# Nanobody design review: a PF12646 domain protein from Eubacteriales

A loop tryptophan, beside a helical stretch rich in glutamate, marked the binding site on this target, a PF12646 domain protein from Eubacteriales. The binder was a nanobody (VHH). Every structure and effect described here came from computational prediction rather than measurement.

Target sequence: MVLLYRLTEDTELGKSAIEAFSRAGIPCRHVAQEQLGETVGALASASPEGKSYDGEVPERSAMVFSGFTSNRLDQVLNRLHSVDPRNQAMKAVVTETNRTWAFGELLHELTREREAIRRQLQEQQDKAKAGQEQSE

Starting binder: QVQLVESGGALVQPGGSLRLSCAASGFIPDYRIDSWYRQAPGKEREWVAAITSSSGRTSYEDSVKGRFTISRDDARNTVYLQMNSLKPEDTAVYYCARSSSVLSPDDDYWGQGTQVTVSS

Computed backbone of the complex, before any changes:
Amino acid sequence: MVLLYRLTEDTELGKSAIEAFSRAGIPCRHVAQEQLGETVGALASASPEGKSYDGEVPERSAMVFSGFTSNRLDQVLNRLHSVDPRNQAMKAVVTETNRTWAFGELLHELTREREAIRRQLQEQQDKAKAGQEQSE
Amino acid sequence: QVQLVESGGALVQPGGSLRLSCAASGFIPDYRIDSWYRQAPGKEREWVAAITSSSGRTSYEDSVKGRFTISRDDARNTVYLQMNSLKPEDTAVYYCARSSSVLSPDDDYWGQGTQVTVSS
């Protein structure tokens, strides 16, 4: 199943994602802003405990996958390249580590991961340019 | 390529304390999740604790909360598991593991394990 944050039928990406998951037989569950205090595990199990959230509200959309094998996840992510080609939605898997986190806290960690990946790719590009200039 | 090496496993009496270390070498990504797992003889491997590199957020399995503390030393590239109030049921081989992505359901790298025995 997949948890969807800020991906509803009111958004272009939300419509496309929901349709793609429905066609693949993958159940979806929406996470409302009021549910950001619920743990990832409670939301994935449809067992919310009514926990409030007092942190900063994440603004970027997200998809959080639960109960997938590595092979099944790879298949879904490959198909999602056509649905979200600009990688606008953040993507994560429910794990033993993060299932105890508040959902809003998971989304903040995803933002940090996304930023770290951007920095590492930029550093690799800068090193490649420096190496090329030395060769010339 | 990352290499993880555990140390500090020993025989201790119930109620004792022990600190495990997991030294990392090789490429260190900016974002990573470091975890401890344990496996008792004849049982499945179970998750024990984790820490994120970004925020230092910690998570614990219920049976170890309040007794175990995960921490890290970035200067030494080492993750620690401080185990207090040890019980016979904590007897296991303890493994450290690392994931470099929140999109992976499995950890990417594993250590060889270190034996912890809690016995009278």

Residues were numbered sequentially along each chain, not by an antibody scheme. At the start, the binder's CDR2 lay against that tryptophan, Trp101, and the nearby target residues Thr97, Glu105 and Glu109, with framework Trp47 alongside. CDR1 met the helical surface from Glu109 to Gln120. CDR3 paired its backbone with the target's strand at Val93 and reached Leu77, Ala92 and Leu110. Each mutant was made from the running best, initially this starting design.

(1) With Y31F/V102A/D107P included, the binder was predicted to outbind the starting design by a wide margin. In CDR1, Phe31 still rested on the target's Glu113 but lacked the tyrosine's hydrogen bond to Glu109. In CDR3, Ala102 kept its backbone hydrogen bonds to the target's Val93 and Glu113 and its contact with Ala92, while losing Leu110. Binder position 107 had no steady contact before or after, and neighbouring Asp106 lost its hydrogen bond to the target's Ser70. These losses did not explain the gain, and no single swap could be credited. All three were carried forward.

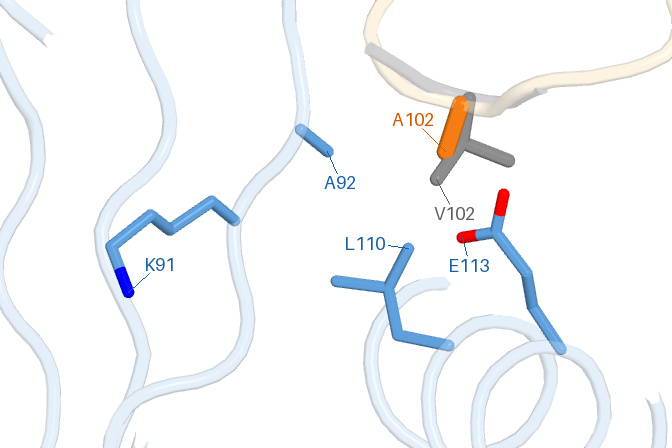
V102A, with the old side chain in gray, the new one in orange, and the target's Lys91, Ala92, Leu110 and Glu113 in blue. In every panel, a dashed line is a polar contact in that particular model; the text goes by what most predictions agree on, which may be fewer bonds.

(2) When the binder carried F31E/I33Y, its predicted affinity fell sharply. In CDR1, Phe31 had lain against the target's Glu113, and Ile33 had only grazed Thr97 and Trp101. The mutant could not be placed reliably, so its contacts were unknown. Repulsion from Glu113 or crowding by the tyrosine could have been responsible.

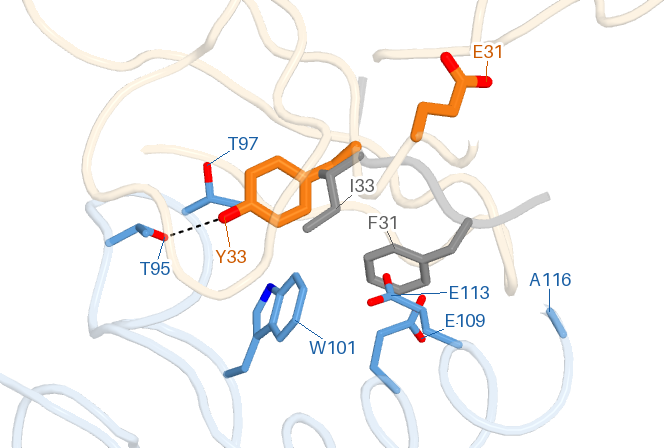
I33Y and F31E, with the target's Thr97, Trp101, Glu109 and Glu113.

(3) The complex between the target and the D30R/P105R mutant was modelled as tighter than that of the running best. In CDR1, Asp30 had formed a salt bridge with the target's Arg119 while sitting near the like-charged Glu123. Arg30 reversed this, bridging to Glu123 despite being close to Arg119. It also lay along Ala116, Arg119 and Gln120 and hydrogen-bonded to Gln120 through its backbone, while binder Phe27 gained contact with that glutamine. In CDR3, Arg105 kept the proline's contact with the target's Val93, traded Ser70 for Thr69, and hydrogen-bonded to the backbone of Phe68. Arginine's reach may have helped at either site, and both swaps were kept.

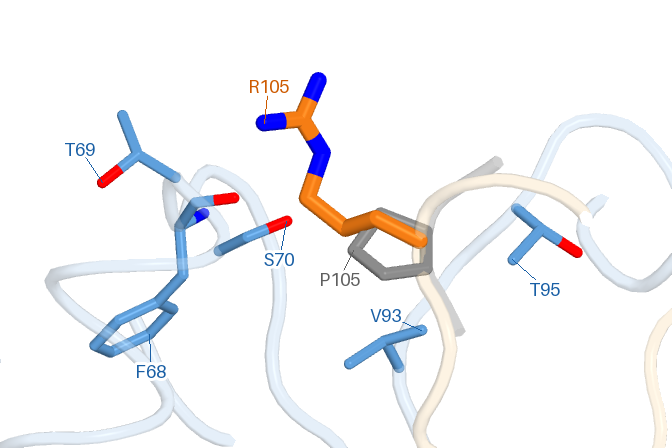
P105R, with the target's Phe68, Thr69, Ser70 and Val93.

(4) As for F27L/R57H/S101E, the binder ended up with far worse predicted binding. Arg57 in CDR2 had rested on the target's Trp101 and formed salt bridges with Glu105 and Glu109. Binder Phe27 had touched the target's Gln120, and Ser101 in CDR3 had brushed Glu113. No dependable arrangement emerged. A shorter, mostly neutral histidine probably could not maintain the salt bridges, and the added glutamate may have been repelled by this acidic surface.

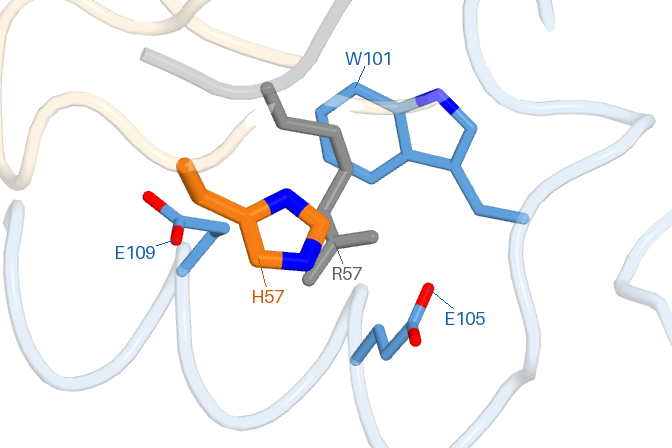
R57H, with the target's Trp101, Glu105 and Glu109.

(5) The modelled interaction made by the A50K/T58S/S101K mutant lost much of its strength against the running best. In CDR2, Ala50 had sat against the target's Thr97 and Thr58 had scarcely reached Trp101; binder Ser101 had been similarly marginal at the target's Glu113. Lysine may have been too large for the alanine's space, but the mutant's placement was too uncertain to show this.

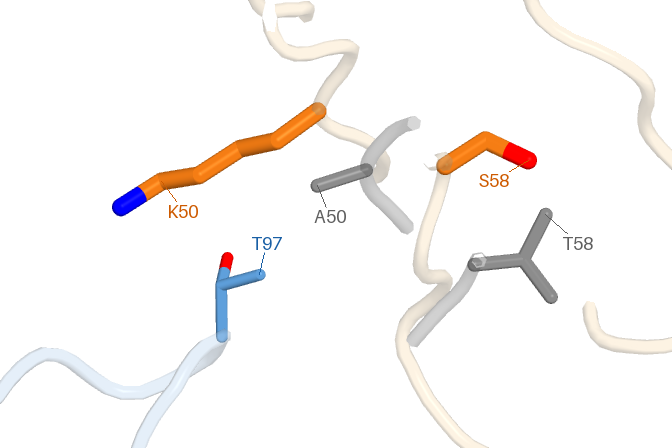
A50K and T58S, with the target's Thr97.

(6) Binding after R30T/S35Q/S54W was predicted to be weaker. Binder Thr30 touched and hydrogen-bonded to the target's Gln120 but gave up Ala116, Arg119 and the Glu123 salt bridge. Binder Gln35, like the serine before it, only skimmed the target's Thr97. In CDR2, Trp54 kept the serine's links to the target's Glu109 and Arg112, adding a hydrogen bond to the Glu109 backbone and contact with Glu113. Binder Phe31 shifted from Glu113 to the target's Ala116, Ile117 and Gln120, while binder Phe27 lost Gln120 and binder Ala102 lost its bond to Glu113. The losses apparently outweighed the new contacts.

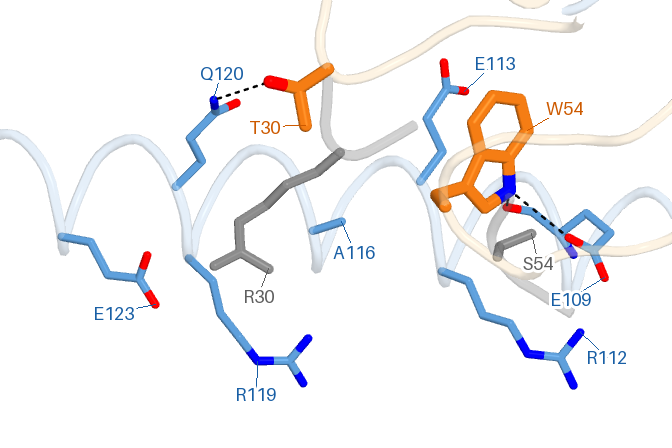
R30T and S54W, with the target's Glu109, Arg112, Glu113, Gln120 and Glu123.

(7) With F27T/R57Y/S101H included, the binder was expected to underperform the running best badly. The swaps altered the binder residues facing the target's Gln120, Trp101 and nearby glutamates, and no trustworthy complex resulted. Tyrosine could in principle stack on a tryptophan, but it had no positive charge to offer Glu105 and Glu109. Since the same positions changed together in mutant 4, their effects remained entangled.

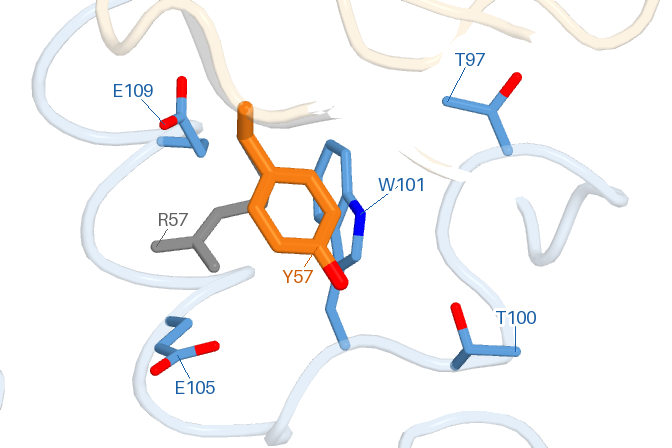
R57Y, laid onto the earlier design's pose, with the target's Trp101, Glu105 and Glu109.

(8) When the binder carried F31N/R105W, its computed affinity dropped steeply. Asparagine removed the ring that had rested on the target's Glu113, and a rigid tryptophan replaced the flexible arginine that had bonded to the target's Phe68 backbone. Either change could have mattered, as the new contacts could not be established.

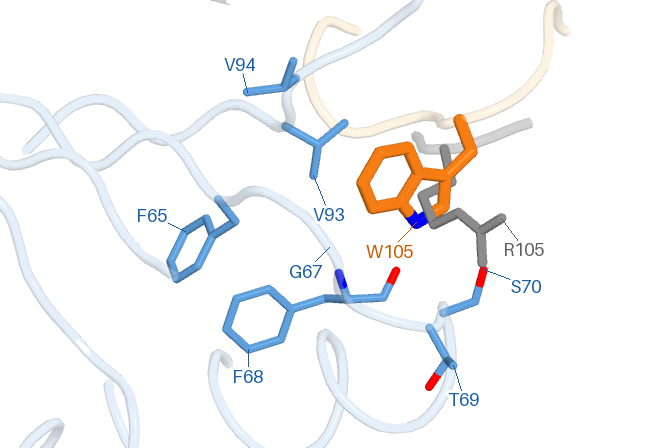
R105W, with the target's Phe65, Phe68, Thr69, Ser70 and Val93.

(9) The complex between the target and the R30Y/L103V/R105N mutant was predicted to be far less tight than that of the running best. Its geometry was unresolved. Tyrosine could not replace Arg30's salt bridge to the target's Glu123. In CDR3, valine may have fallen short of the target's Leu77, Lys91 and Ala92, which Leu103 had covered, and asparagine may likewise have missed Phe68.

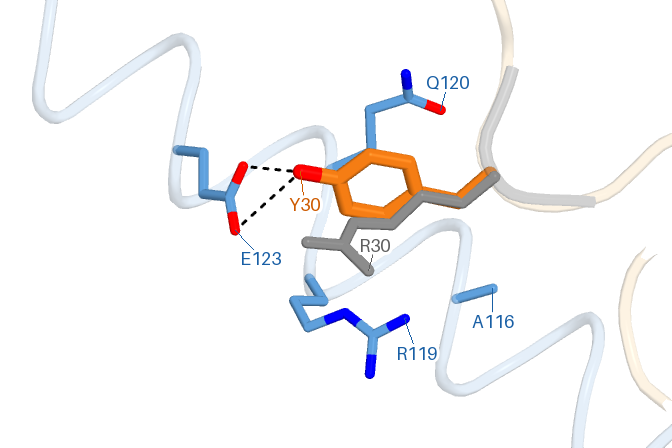
R30Y, with the target's Ala116, Arg119, Gln120 and Glu123.

(10) As for S55L, the binder ended up binding worse in the prediction. Ser55 in CDR2 had hydrogen-bonded to the target's Glu109, whereas leucine simply leaned against His108, Glu109 and Arg112. Binder Trp47 and Thr52 gained hydrogen bonds to the target's Thr97 and Glu109 respectively, and binder Arg30 lost its packing against Arg119. This lone swap suggested that a small hydroxyl suited the charged patch better than hydrophobic bulk.

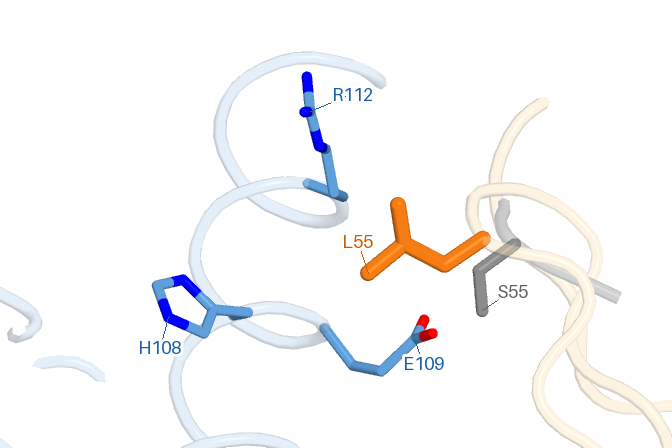
S55L, with the target's His108, Glu109 and Arg112.

(11) The computed interaction made by the F27S/L103E mutant lost a great deal of strength against the running best. The binder settled in a different pose. Its Ser27 had no lasting contact where phenylalanine had met the target's Gln120, and its Glu103 only grazed the target's Arg119, away from Leu77, Lys91 and Ala92. A carboxylate probably fitted that largely nonpolar patch poorly, despite the lysine.

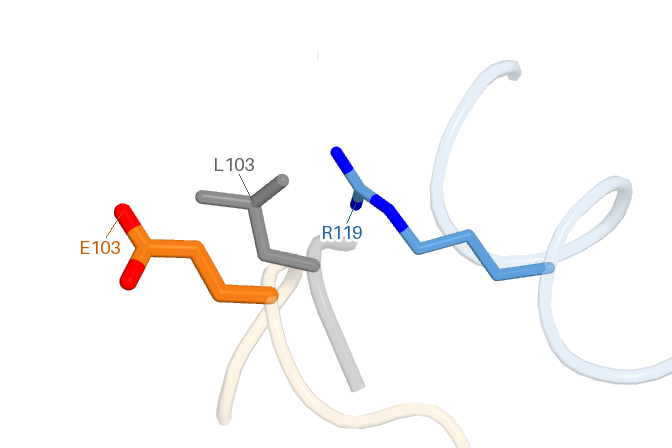
L103E, with the old binder laid onto the new pose and the target's Arg119 drawn.

(12) Predicted binding after A50H/T52M was much weaker. In CDR2, Ala50 and Thr52 had fitted against the target's Thr97 and Trp101 respectively. The mutant had no reliable placement. Both larger residues tried at position 50 had accompanied large losses, consistent with limited room, although neither was tested alone.

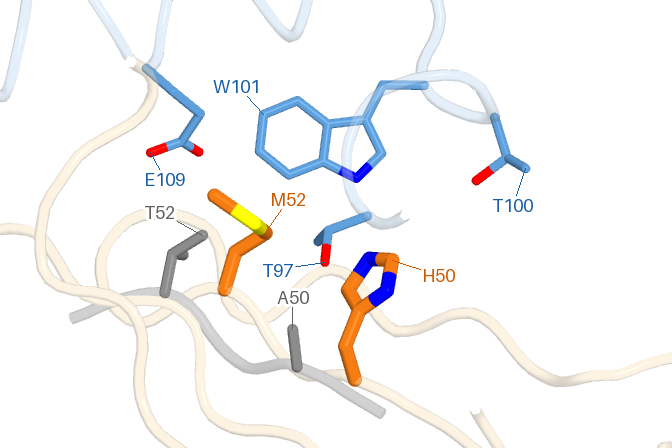
T52M and A50H, with the target's Thr97, Thr100, Trp101 and Glu109.

(13) With A102L included, the binder was predicted to outbind the running best by a large margin. Binder Ala102 had packed only against the target's Ala92. Leucine left that contact and reached Trp101, Leu106, Glu109, Leu110 and Glu113, while preserving the backbone hydrogen bonds to Val93 and Glu113. It appeared to fill a hydrophobic pocket lined by the tryptophan, the leucines and the carbon stems of the glutamates. The swap was carried forward.

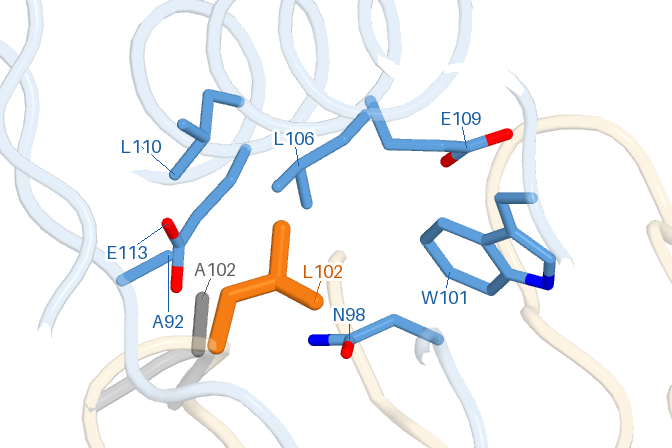
A102L, with the target's Ala92, Trp101, Leu106, Glu109, Leu110 and Glu113.

(14) When the binder carried L102V, its predicted affinity fell a long way. Valine, the starting residue, retained the backbone hydrogen bonds and touched the target's Ala92, Leu110 and Glu113, but missed Trp101, Leu106 and Glu109. Binder Ser59 and Leu103 also lost packing against the target's Thr97 and Phe65 respectively. Hydrophobicity alone seemed insufficient without leucine's length.

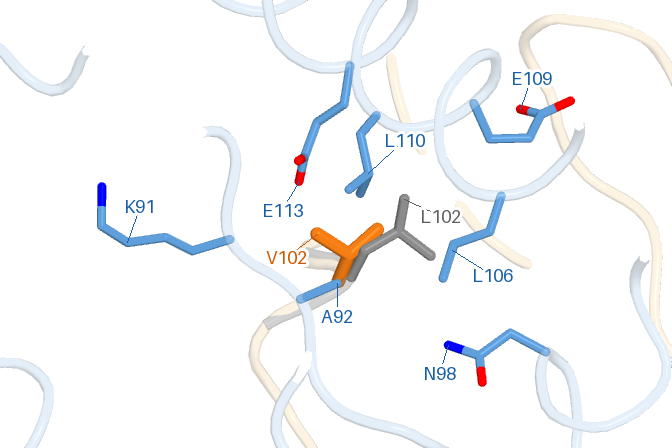
L102V, with the target's Ala92, Leu106, Glu109, Leu110 and Glu113.

(15) The complex between the target and the L102D mutant was modelled as far looser than that of the running best. No credible bound structure emerged. Aspartate resembles leucine in its branching, but it would presumably have buried a negative charge beside the target's Leu106 and Leu110, close to Glu109 and Glu113.

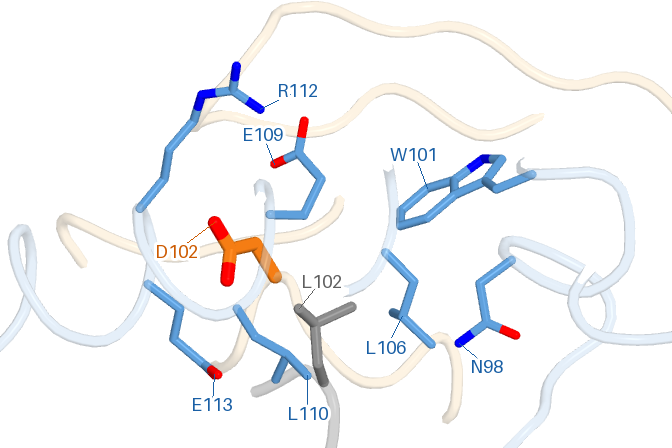
L102D, laid onto the earlier design's pose, with the target's Trp101, Leu106, Glu109, Leu110 and Glu113.

The best design overall was mutant 13, which differed from the start by D30R/Y31F/V102L/P105R/D107P. It was predicted to bind far better than the starting design, and its interface was modelled with confidence.

Final binder: QVQLVESGGALVQPGGSLRLSCAASGFIPRFRIDSWYRQAPGKEREWVAAITSSSGRTSYEDSVKGRFTISRDDARNTVYLQMNSLKPEDTAVYYCARSSSLLSRDPDYWGQGTQVTVSS

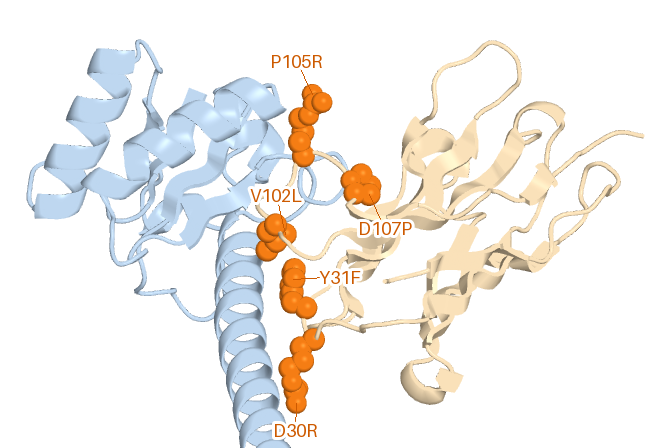
The whole final complex, with the target in pale blue, the binder in pale orange, and side chains that differ from the start as orange spheres.

The predictions most clearly favored leucine at binder position 102, reaching the target's Trp101, Leu106 and Leu110 while its backbone paired with Val93. Alanine, valine and aspartate all fared far worse. The only other preference isolated by a single swap was serine over leucine at binder position 55, next to the target's Glu109.

The remaining preferences were inferred from combined swaps. They favored a hydrophobic Leu103 against the target's Phe65, Leu77 and Ala92, and long, positive side chains at binder positions 57 and 30, the former for Glu105 and Glu109 and the latter for Glu123. They also supported aromatic rings at binder positions 27 and 31 and small residues at 50, 52 and 101. Binder Arg105 and Pro107 arrived with gains but were not among the final interface contacts, so their value remained uncertain. Overall, the predictions favored avoiding acids at binder positions 102 and 103, added bulk where CDR2 met the target, and loss of the arginines facing its glutamates.